Engineer: The target is the restriction endonuclease R XbaI from Salipiger mucosus, or possibly one domain of it.

Target sequence: MAFAALGVSAEDATNIDLHQSISRLVYRHTGTMMEEVARHCLQRAFPGAGRALIPNTVGDSPKKFEIDCLVEDTDAIEIKWRDATTDGDHVRKEAQRVEATRDAGYTPVRLMFFEPKRPSAIRIQKNLAAHYRGVGGSYHKGDDAFRFIREQTGIDLRTILQEQPTVH

Starting nanobody: EVQLAESGGGLVEPGGSLRLSCAASGRTSSIYFMGWGRQAPGKQRELVATIYNDGTIRYVDSVKGRFTISRDNAKNTVYLQMNSLKPEDTAVYYCNALEIIDPDLKELSWGQGTQVTVSS

Predicted complex (target, then binder):
Amino acid sequence: MAFAALGVSAEDATNIDLHQSISRLVYRHTGTMMEEVARHCLQRAFPGAGRALIPNTVGDSPKKFEIDCLVEDTDAIEIKWRDATTDGDHVRKEAQRVEATRDAGYTPVRLMFFEPKRPSAIRIQKNLAAHYRGVGGSYHKGDDAFRFIREQTGIDLRTILQEQPTVH
Amino acid sequence: EVQLAESGGGLVEPGGSLRLSCAASGRTSSIYFMGWGRQAPGKQRELVATIYNDGTIRYVDSVKGRFTISRDNAKNTVYLQMNSLKPEDTAVYYCNALEIIDPDLKELSWGQGTQVTVSS
Repeated sequence: MAFAALGVSAEDATNIDLHQSISRLVYRHTGTMMEEVARHCLQRAFPGAGRALIPNTVGDSPKKFEIDCLVEDTDAIEIKWRDATTDGDHVRKEAQRVEATRDAGYTPVRLMFFEPKRPSAIRIQKNLAAHYRGVGGSYHKGDDAFRFIREQTGIDLRTILQEQPTVH
Repeated sequence: EVQLAESGGGLVEPGGSLRLSCAASGRTSSIYFMGWGRQAPGKQRELVATIYNDGTIRYVDSVKGRFTISRDNAKNTVYLQMNSLKPEDTAVYYCNALEIIDPDLKELSWGQGTQVTVSS
């Protein structure tokens, strides 16, 4: 906070660090807010939709998985606005979540409202998509995620977001 | 947390009947629905029948007209009357309950299961 005072542009390195910190904070908040926006769209079409906890039938940690949005007690939807799955522990837990979701009797669905850019993220997401499809679920990225929302809810989320004032 | 205890499974001949019971205990005031799922050998678990707090009932198509779910609210118990049983109904039957913990959060619980075997 002290080095965030007005006029903190005296040092290039200091200015770069401050801008990166602000950008990371805005990016993190935007991602969290966008998950809630996507859930809201689903809830408008399906009022009973919402977060749900399911047992972890695959391992002991965690004891339960949280589903970002369960729709009609059928589709268990994971909502992502940026790629957070880049290390082995997260990859393993996502695979366990997919299996636990099917064990609970739900159809796993993953919505990625972006296209992964880094090679490691692309490979991880390809494997994850194959896992979703292999258990009868679905995986939607980029334009396909926005299309999924439009097809399920009638809401054109992409256009709504383009009309909002945003930090860019 | 909700605890679920199933009973009533067994061995029955094709065309026969069984009645499953599931008693809920613990924190039952937030239960939104109770119901039954089943898992046959080598298959994924599927939902079979659900009864919601408002009395709405849903069945999977393969059991419509043969299975009946009912509830005794005083005992926090649901029943599954299974008539005209077929070998394809052979499975472990699990009771389930969905709690609404807050407006946007639900929690699904399952019982330990009871075996139903339809065989001559």

Analyst: All structures and binding effects here are model predictions, and experiments might show something different.

Engineer: Numbering sequentially along each chain, what does Tyr52Asp in the binder's CDR2 do?

Analyst: Predicted affinity is much lower. Tyr52 hydrogen-bonds to the target's Asp73, a loop residue, whereas the aspartate candidate has no reliable placement on the target. Putting one negative charge near another is a plausible cause.

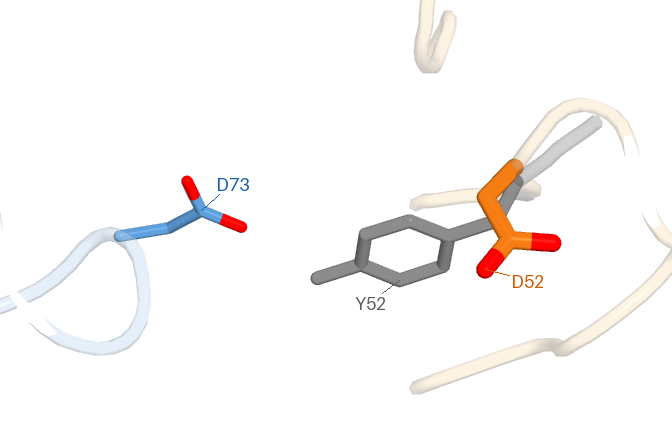
Tyr52Asp overlaid on the earlier pose near target Asp73, with the old side chain gray, the new one orange and target residues blue. Here and below, any dashes link polar atoms that lie close in one sampled model; the text counts only contacts that most of the models share.

Engineer: What about Lys106Leu, in CDR3?

Analyst: It brings a large predicted loss. Lys106 pairs its backbone with the target strand at Arg51 and Leu53, rests against Ala52 and hydrogen-bonds to the backbone of Gly48. With leucine, no dependable pose emerges. Leucine could still make backbone bonds, so the long, charged side chain probably matters.

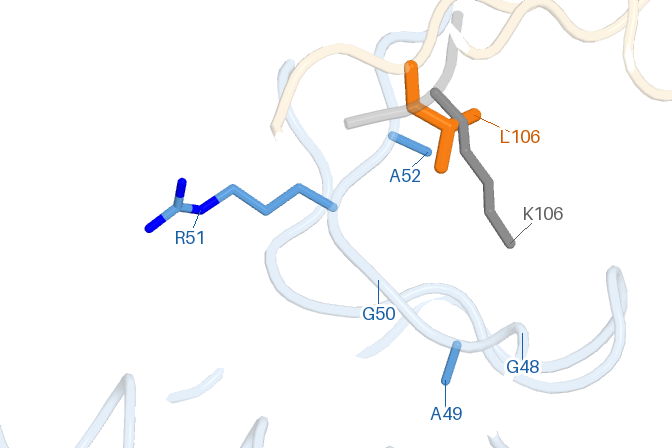
Lys106Leu overlaid on the earlier pose, with target residues Gly48 through Ala52.

Engineer: And Leu105Phe, one residue back?

Analyst: Predicted affinity is lower. Leu105 lies against the target's Arg51 and Leu53. Phenylalanine is also hydrophobic, but its rigid ring may fit that surface less well. The candidate's position is too uncertain to check this.

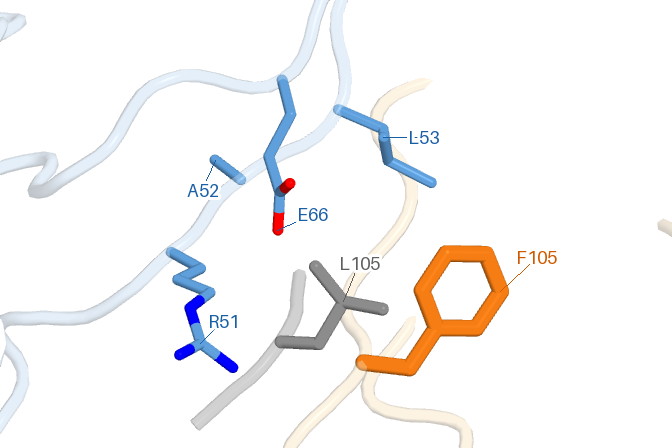
Leu105Phe overlaid on the earlier pose, with target Arg51, Ala52, Leu53 and Glu66.

Engineer: How does Asp102Thr fare, also in CDR3?

Analyst: It gives a large predicted gain and becomes the working design. Neither aspartate nor threonine here makes a lasting contact with the target. Elsewhere, the binder's Leu108 gains packing against target Ile54 and Pro55 while leaving Tyr106. Binder Phe33 loses touch with target Asp73, and binder Trp110 with target Ala104. Removing the charge may let CDR3 settle differently, but these exchanges do not explain the size of the gain.

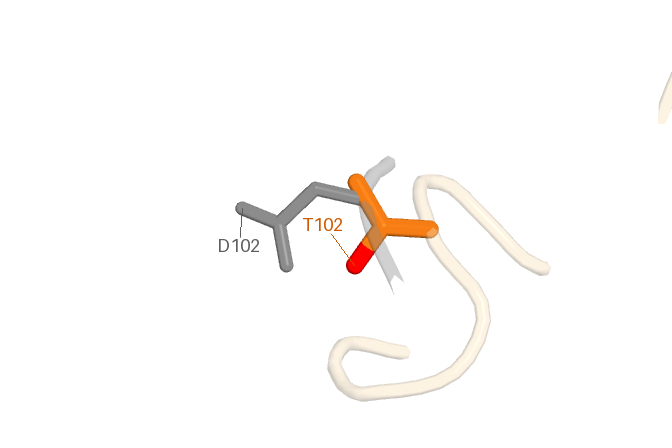
Asp102Thr, with no target residue close enough to be drawn.

Engineer: With Thr102 in place, what happens with Tyr52Leu?

Analyst: Predicted affinity falls sharply. In this working design Tyr52 only grazes the target's Asp73, and leucine makes no regular contact. A salt bridge between binder Glu1 and target Lys64 also disappears. So little changes at position 52 itself that the cause is unclear.

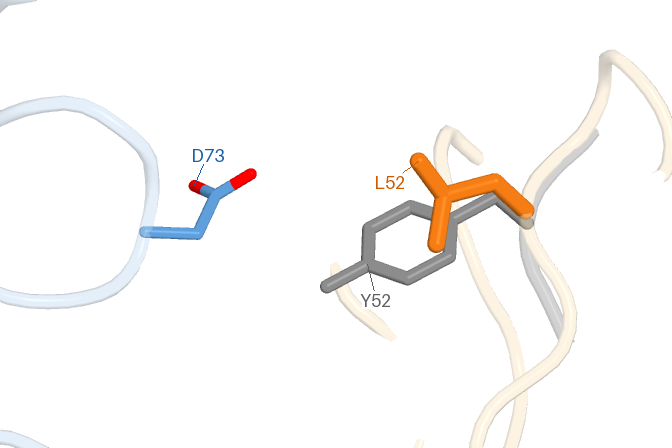
Tyr52Leu beside target Asp73.

Engineer: Suppose the binder's Lys106 becomes polar but neutral, with Lys106Gln?

Analyst: The predicted loss is large. Glutamine keeps the hydrogen bond to target Gly48 and the backbone pairing with Arg51 and Leu53, and it touches Ala52. What it cannot make is the salt bridge that lysine forms with target Asp73 in this working design. That suggests the positive charge is valuable.

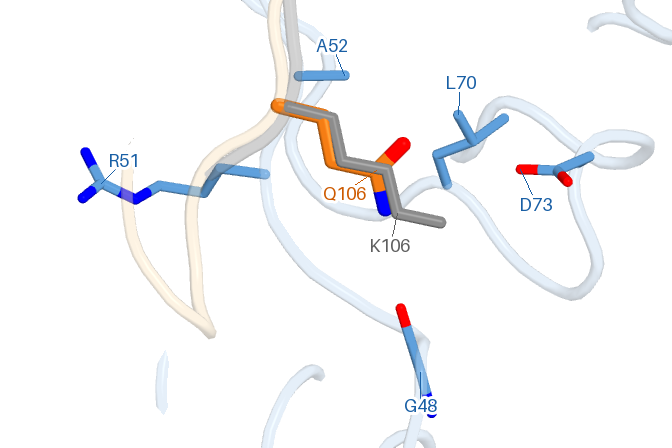
Lys106Gln with target Gly48, Arg51, Ala52, Leu70 and Asp73.

Engineer: What does Leu108Trp do, farther along CDR3?

Analyst: Predicted affinity is far lower. Leu108 bonds backbone to backbone with the target's Leu53 and nestles against Ile54, Pro55 and Ala104. Tryptophan retains all of that and adds packing and a hydrogen bond with target Tyr106, while binder Arg45 and Trp110 reach target Thr57. The bulky ring may strain the fit, but the contacts themselves show no reason for the loss. More contacts need not mean a better design.

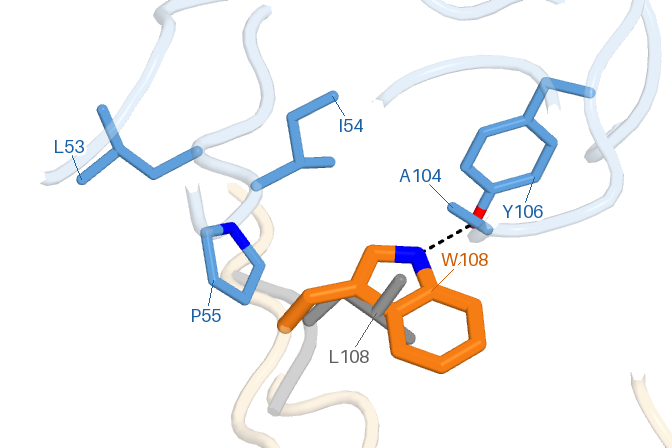
Leu108Trp with target Leu53, Ile54, Pro55, Ala104 and Tyr106.

Engineer: And Lys106Pro?

Analyst: That is a large predicted loss, and the binder has no credible pose. Proline lacks the amide hydrogen used in strand pairing, which likely disturbs the bonds lysine makes with target Arg51 and Leu53. It also has no charge to offer target Asp73.

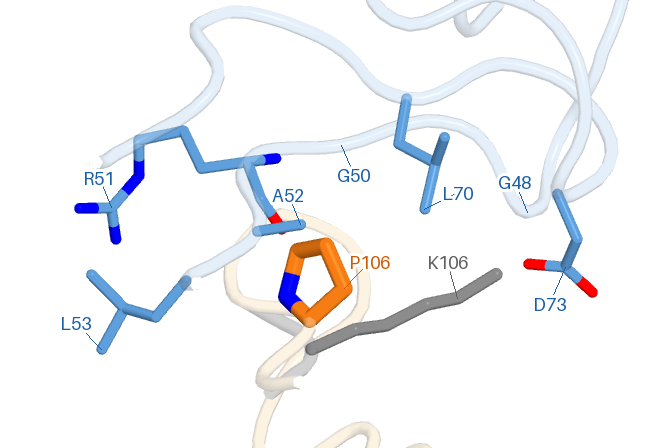
Lys106Pro overlaid on the earlier pose, with target Gly48, Arg51, Leu53 and Asp73 among the residues drawn.

Engineer: How about Leu105Tyr?

Analyst: Predicted affinity drops a long way. Leucine here sits against target Arg51 and Ala52, while tyrosine touches Arg51 and Leu53. Taken with phenylalanine, this suggests that an aromatic ring suits the strand's surface less well than a compact, branched side chain.

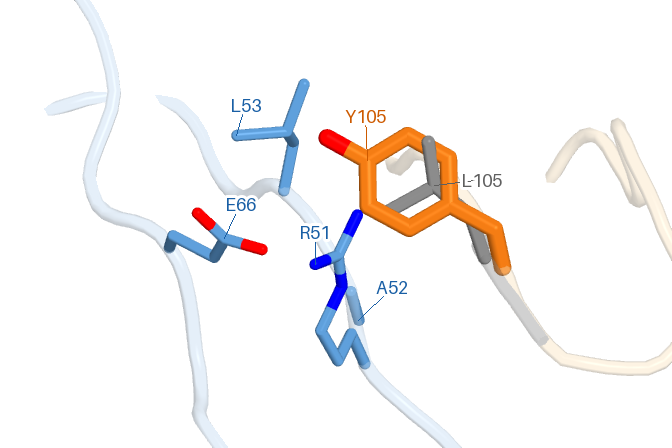
Leu105Tyr with target Arg51, Ala52, Leu53 and Glu66.

Engineer: What if the charge at binder position 106 is reversed, with Lys106Asp?

Analyst: The predicted loss is severe. Lysine's bonds to target Gly48, Arg51, Leu53 and Asp73 give way to a complex that cannot be placed with confidence. Aspartate is short and could repel Asp73. Leucine, glutamine, proline and aspartate all lack lysine's positive charge, which may be their shared handicap.

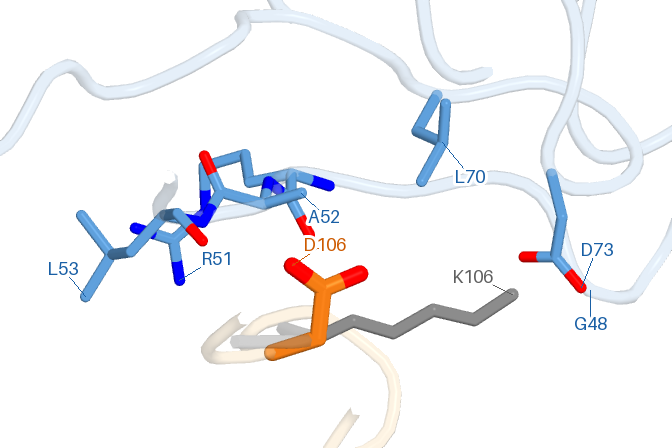
Lys106Asp overlaid on the earlier pose, with target Gly48, Arg51, Leu53 and Asp73 among the residues drawn.

Engineer: What comes of Glu99Trp, near the start of CDR3?

Analyst: Predicted affinity is higher, so Trp99 joins Thr102 in the working design. Neither the old nor the new side chain holds a contact with the target. However, binder Tyr32 now meets target Gly48, and binder Phe33 and Leu47 meet target Asp73. In exchange, binder Glu1 loses its salt bridge to target Lys64, and binder Asp104 loses its bonds to target Gln43 and Arg51. The effect looks indirect, perhaps a change in how the binder sits.

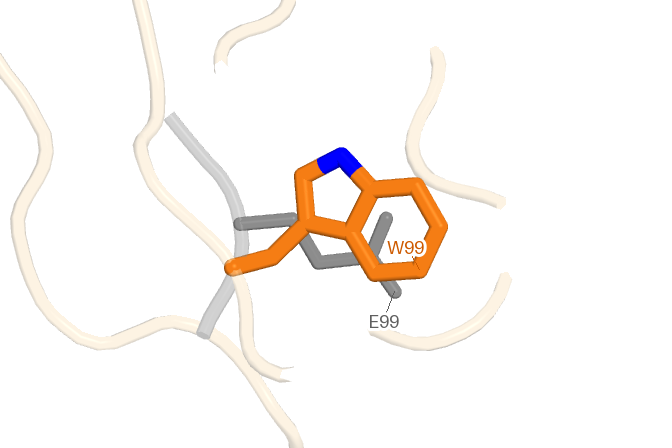
Glu99Trp, with no target residue near enough to appear.

Engineer: On that background, how does Thr50Tyr in CDR2 do?

Analyst: It yields a predicted loss. Thr50 both touches the target's Asp73 and hydrogen-bonds to it, while tyrosine only touches it. Binder Phe33 also loses contact with Asp73, and binder Tyr52 loses its bond to that residue's backbone. The small threonine probably places its hydroxyl well without crowding its neighbors.

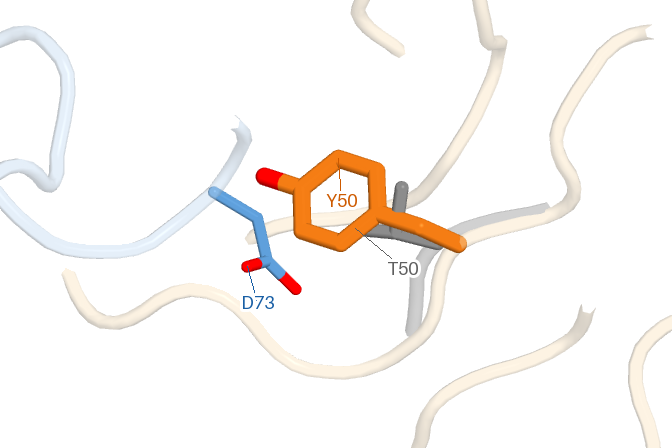
Thr50Tyr beside target Asp73.

Engineer: What about removing a side chain altogether, with Tyr52Gly?

Analyst: Predicted affinity is essentially unchanged, and the working design keeps tyrosine. Tyr52 now hydrogen-bonds to target Asp73 and its backbone, and glycine gives up both bonds. Binder Tyr32 and Leu47 lose packing too, though binder Gln44 gains a hydrogen bond to the target's Glu99. The tyrosine's bonds therefore seem dispensable, at least in this design.

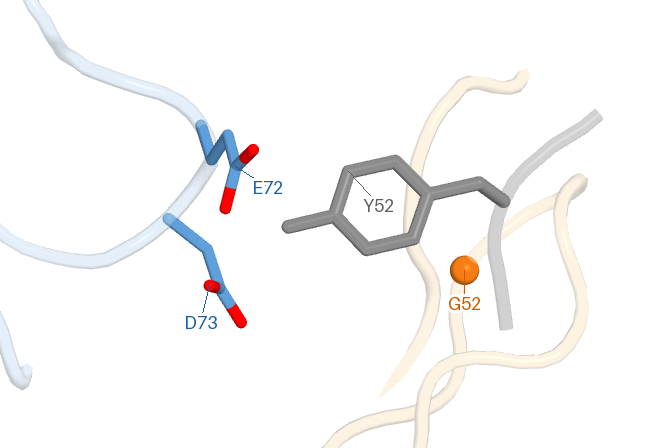
Tyr52Gly with target Glu72 and Asp73.

Engineer: And Leu105Gln, back in CDR3?

Analyst: Predicted affinity is much lower. Leucine now covers target Arg51, Ala52 and Leu53. Glutamine lets go of Ala52 and adds a hydrogen bond to target Glu66, and binder Ile101 picks up target Leu53. Meanwhile, binder Thr50, Tyr52 and Arg58 each lose an interaction with target Asp73. The new polar bond apparently cannot replace leucine's hydrophobic fit.

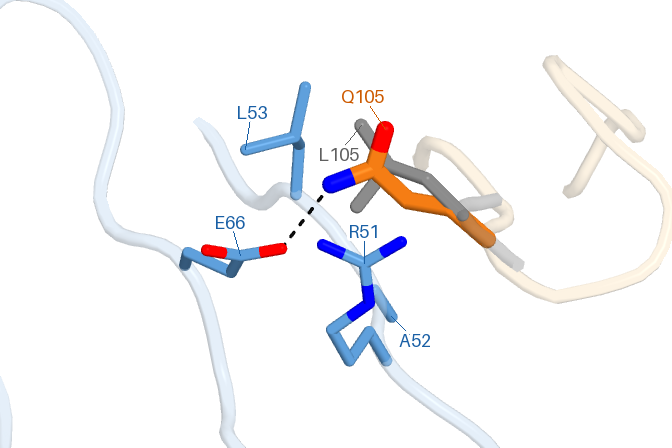
Leu105Gln with target Arg51, Ala52, Leu53 and Glu66.

Engineer: Where does Tyr52Asn land?

Analyst: It is a predicted loss. Asparagine makes neither of tyrosine's bonds to target Asp73. Binder Leu47 also leaves Asp73, and binder Gln44 loses its hydrogen bond and packing with target Arg102. Since glycine drops the same tyrosine bonds at no evident cost, they cannot be the whole explanation. An ill-suited side chain here may disturb the surroundings more than having none.

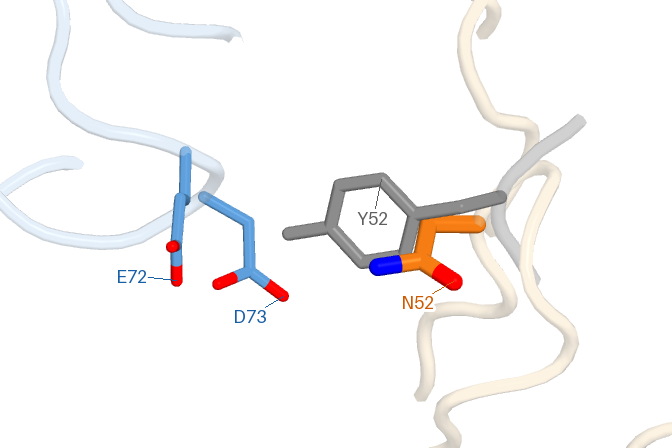
Tyr52Asn with target Glu72 and Asp73.

Engineer: What does Glu107Tyr do in CDR3?

Analyst: Predicted affinity goes down. Glu107 lies against the target's Leu53 and Lys64 and forms a salt bridge with the latter. Tyrosine preserves the packing but not the charge pair. A new hydrogen bond from binder Tyr32 to the backbone of target Gly48 does not appear to compensate.

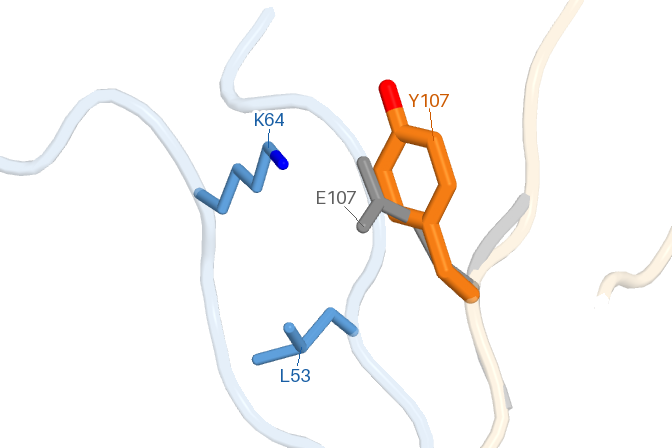
Glu107Tyr with target Leu53 and Lys64.

Engineer: How about Ile101Leu, in the same loop?

Analyst: Predicted affinity stays about level, so Ile101 remains. Both side chains just brush the target's Leu53. They are alike in size and hydrophobicity, and this marginal contact seems indifferent to where the branch falls.

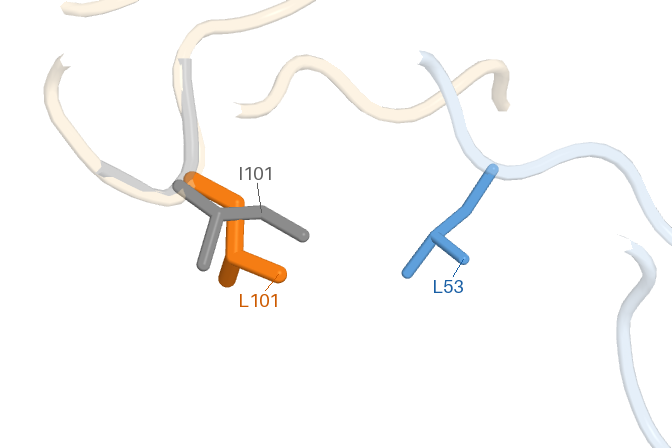
Ile101Leu beside target Leu53.

Engineer: And Thr56Ser, in CDR2?

Analyst: There is no appreciable predicted change, and Thr56 stays. Neither residue makes a persistent contact with the target, and the substitution removes only a methyl group while keeping the hydroxyl.

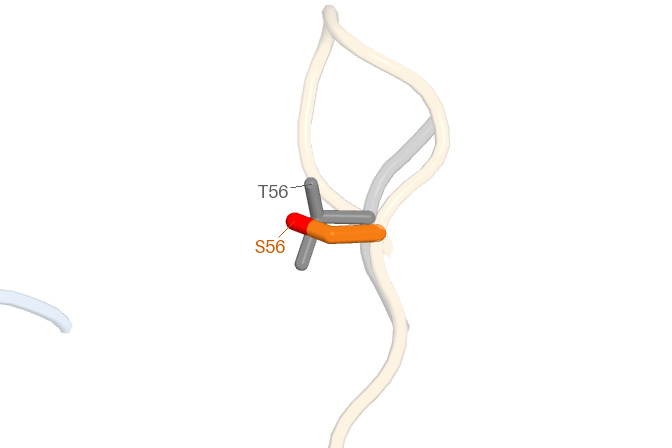
Thr56Ser, with no target residue within drawing range.

Engineer: Which design comes out best overall?

Analyst: The one carrying Glu99Trp+Asp102Thr. Its predicted affinity is far higher than the starting nanobody's, and its interface is modelled with confidence.

Final sequence: EVQLAESGGGLVEPGGSLRLSCAASGRTSSIYFMGWGRQAPGKQRELVATIYNDGTIRYVDSVKGRFTISRDNAKNTVYLQMNSLKPEDTAVYYCNALWIITPDLKELSWGQGTQVTVSS

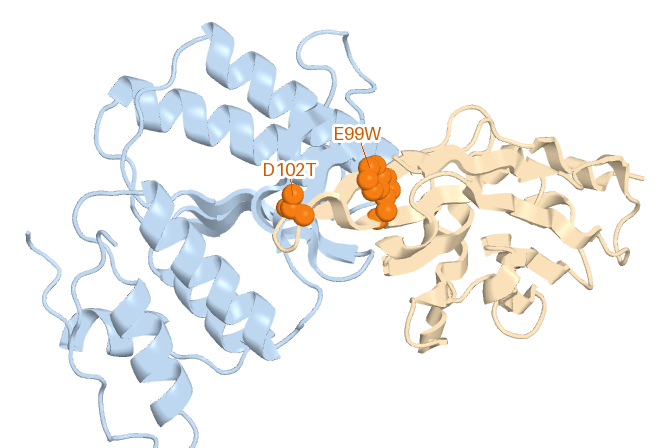
The whole final complex, with the target pale blue, the binder pale orange and the side chains that differ from the start as orange spheres.

Engineer: So what does this target want from a binder?

Analyst: The predictions favor a CDR3 that pairs with the target strand at Arg51 and Leu53, through the backbone of binder residues 106 and 108. Along that stretch, they prefer a compact hydrophobic leucine at 105 and 108, and an acidic glutamate at 107 facing target Lys64. Lysine is preferred at 106, although its salt bridge to target Asp73 is absent from the final model, so the reason is not settled.

A second patch centers on target Asp73, where the binder offers a small hydroxyl from Thr50, a positive charge from Arg58 and packing from Phe33 and Leu47. Binder position 52 does about equally well with tyrosine or glycine. The framework contributes too, with binder Gln44 and Arg45 bonding to target Arg102, and Trp110 resting on target Pro55 and Ala104.

The predictions argue against aromatic rings at binder positions 50, 105, 107 and 108, glutamine at 105, replacing Lys106, and aspartate, leucine or asparagine at 52. Both predicted gains come from replacing acidic CDR3 residues that have no lasting target contact, so the models favor tryptophan at 99 and threonine at 102 while the side chains on the paired strand stay as they are.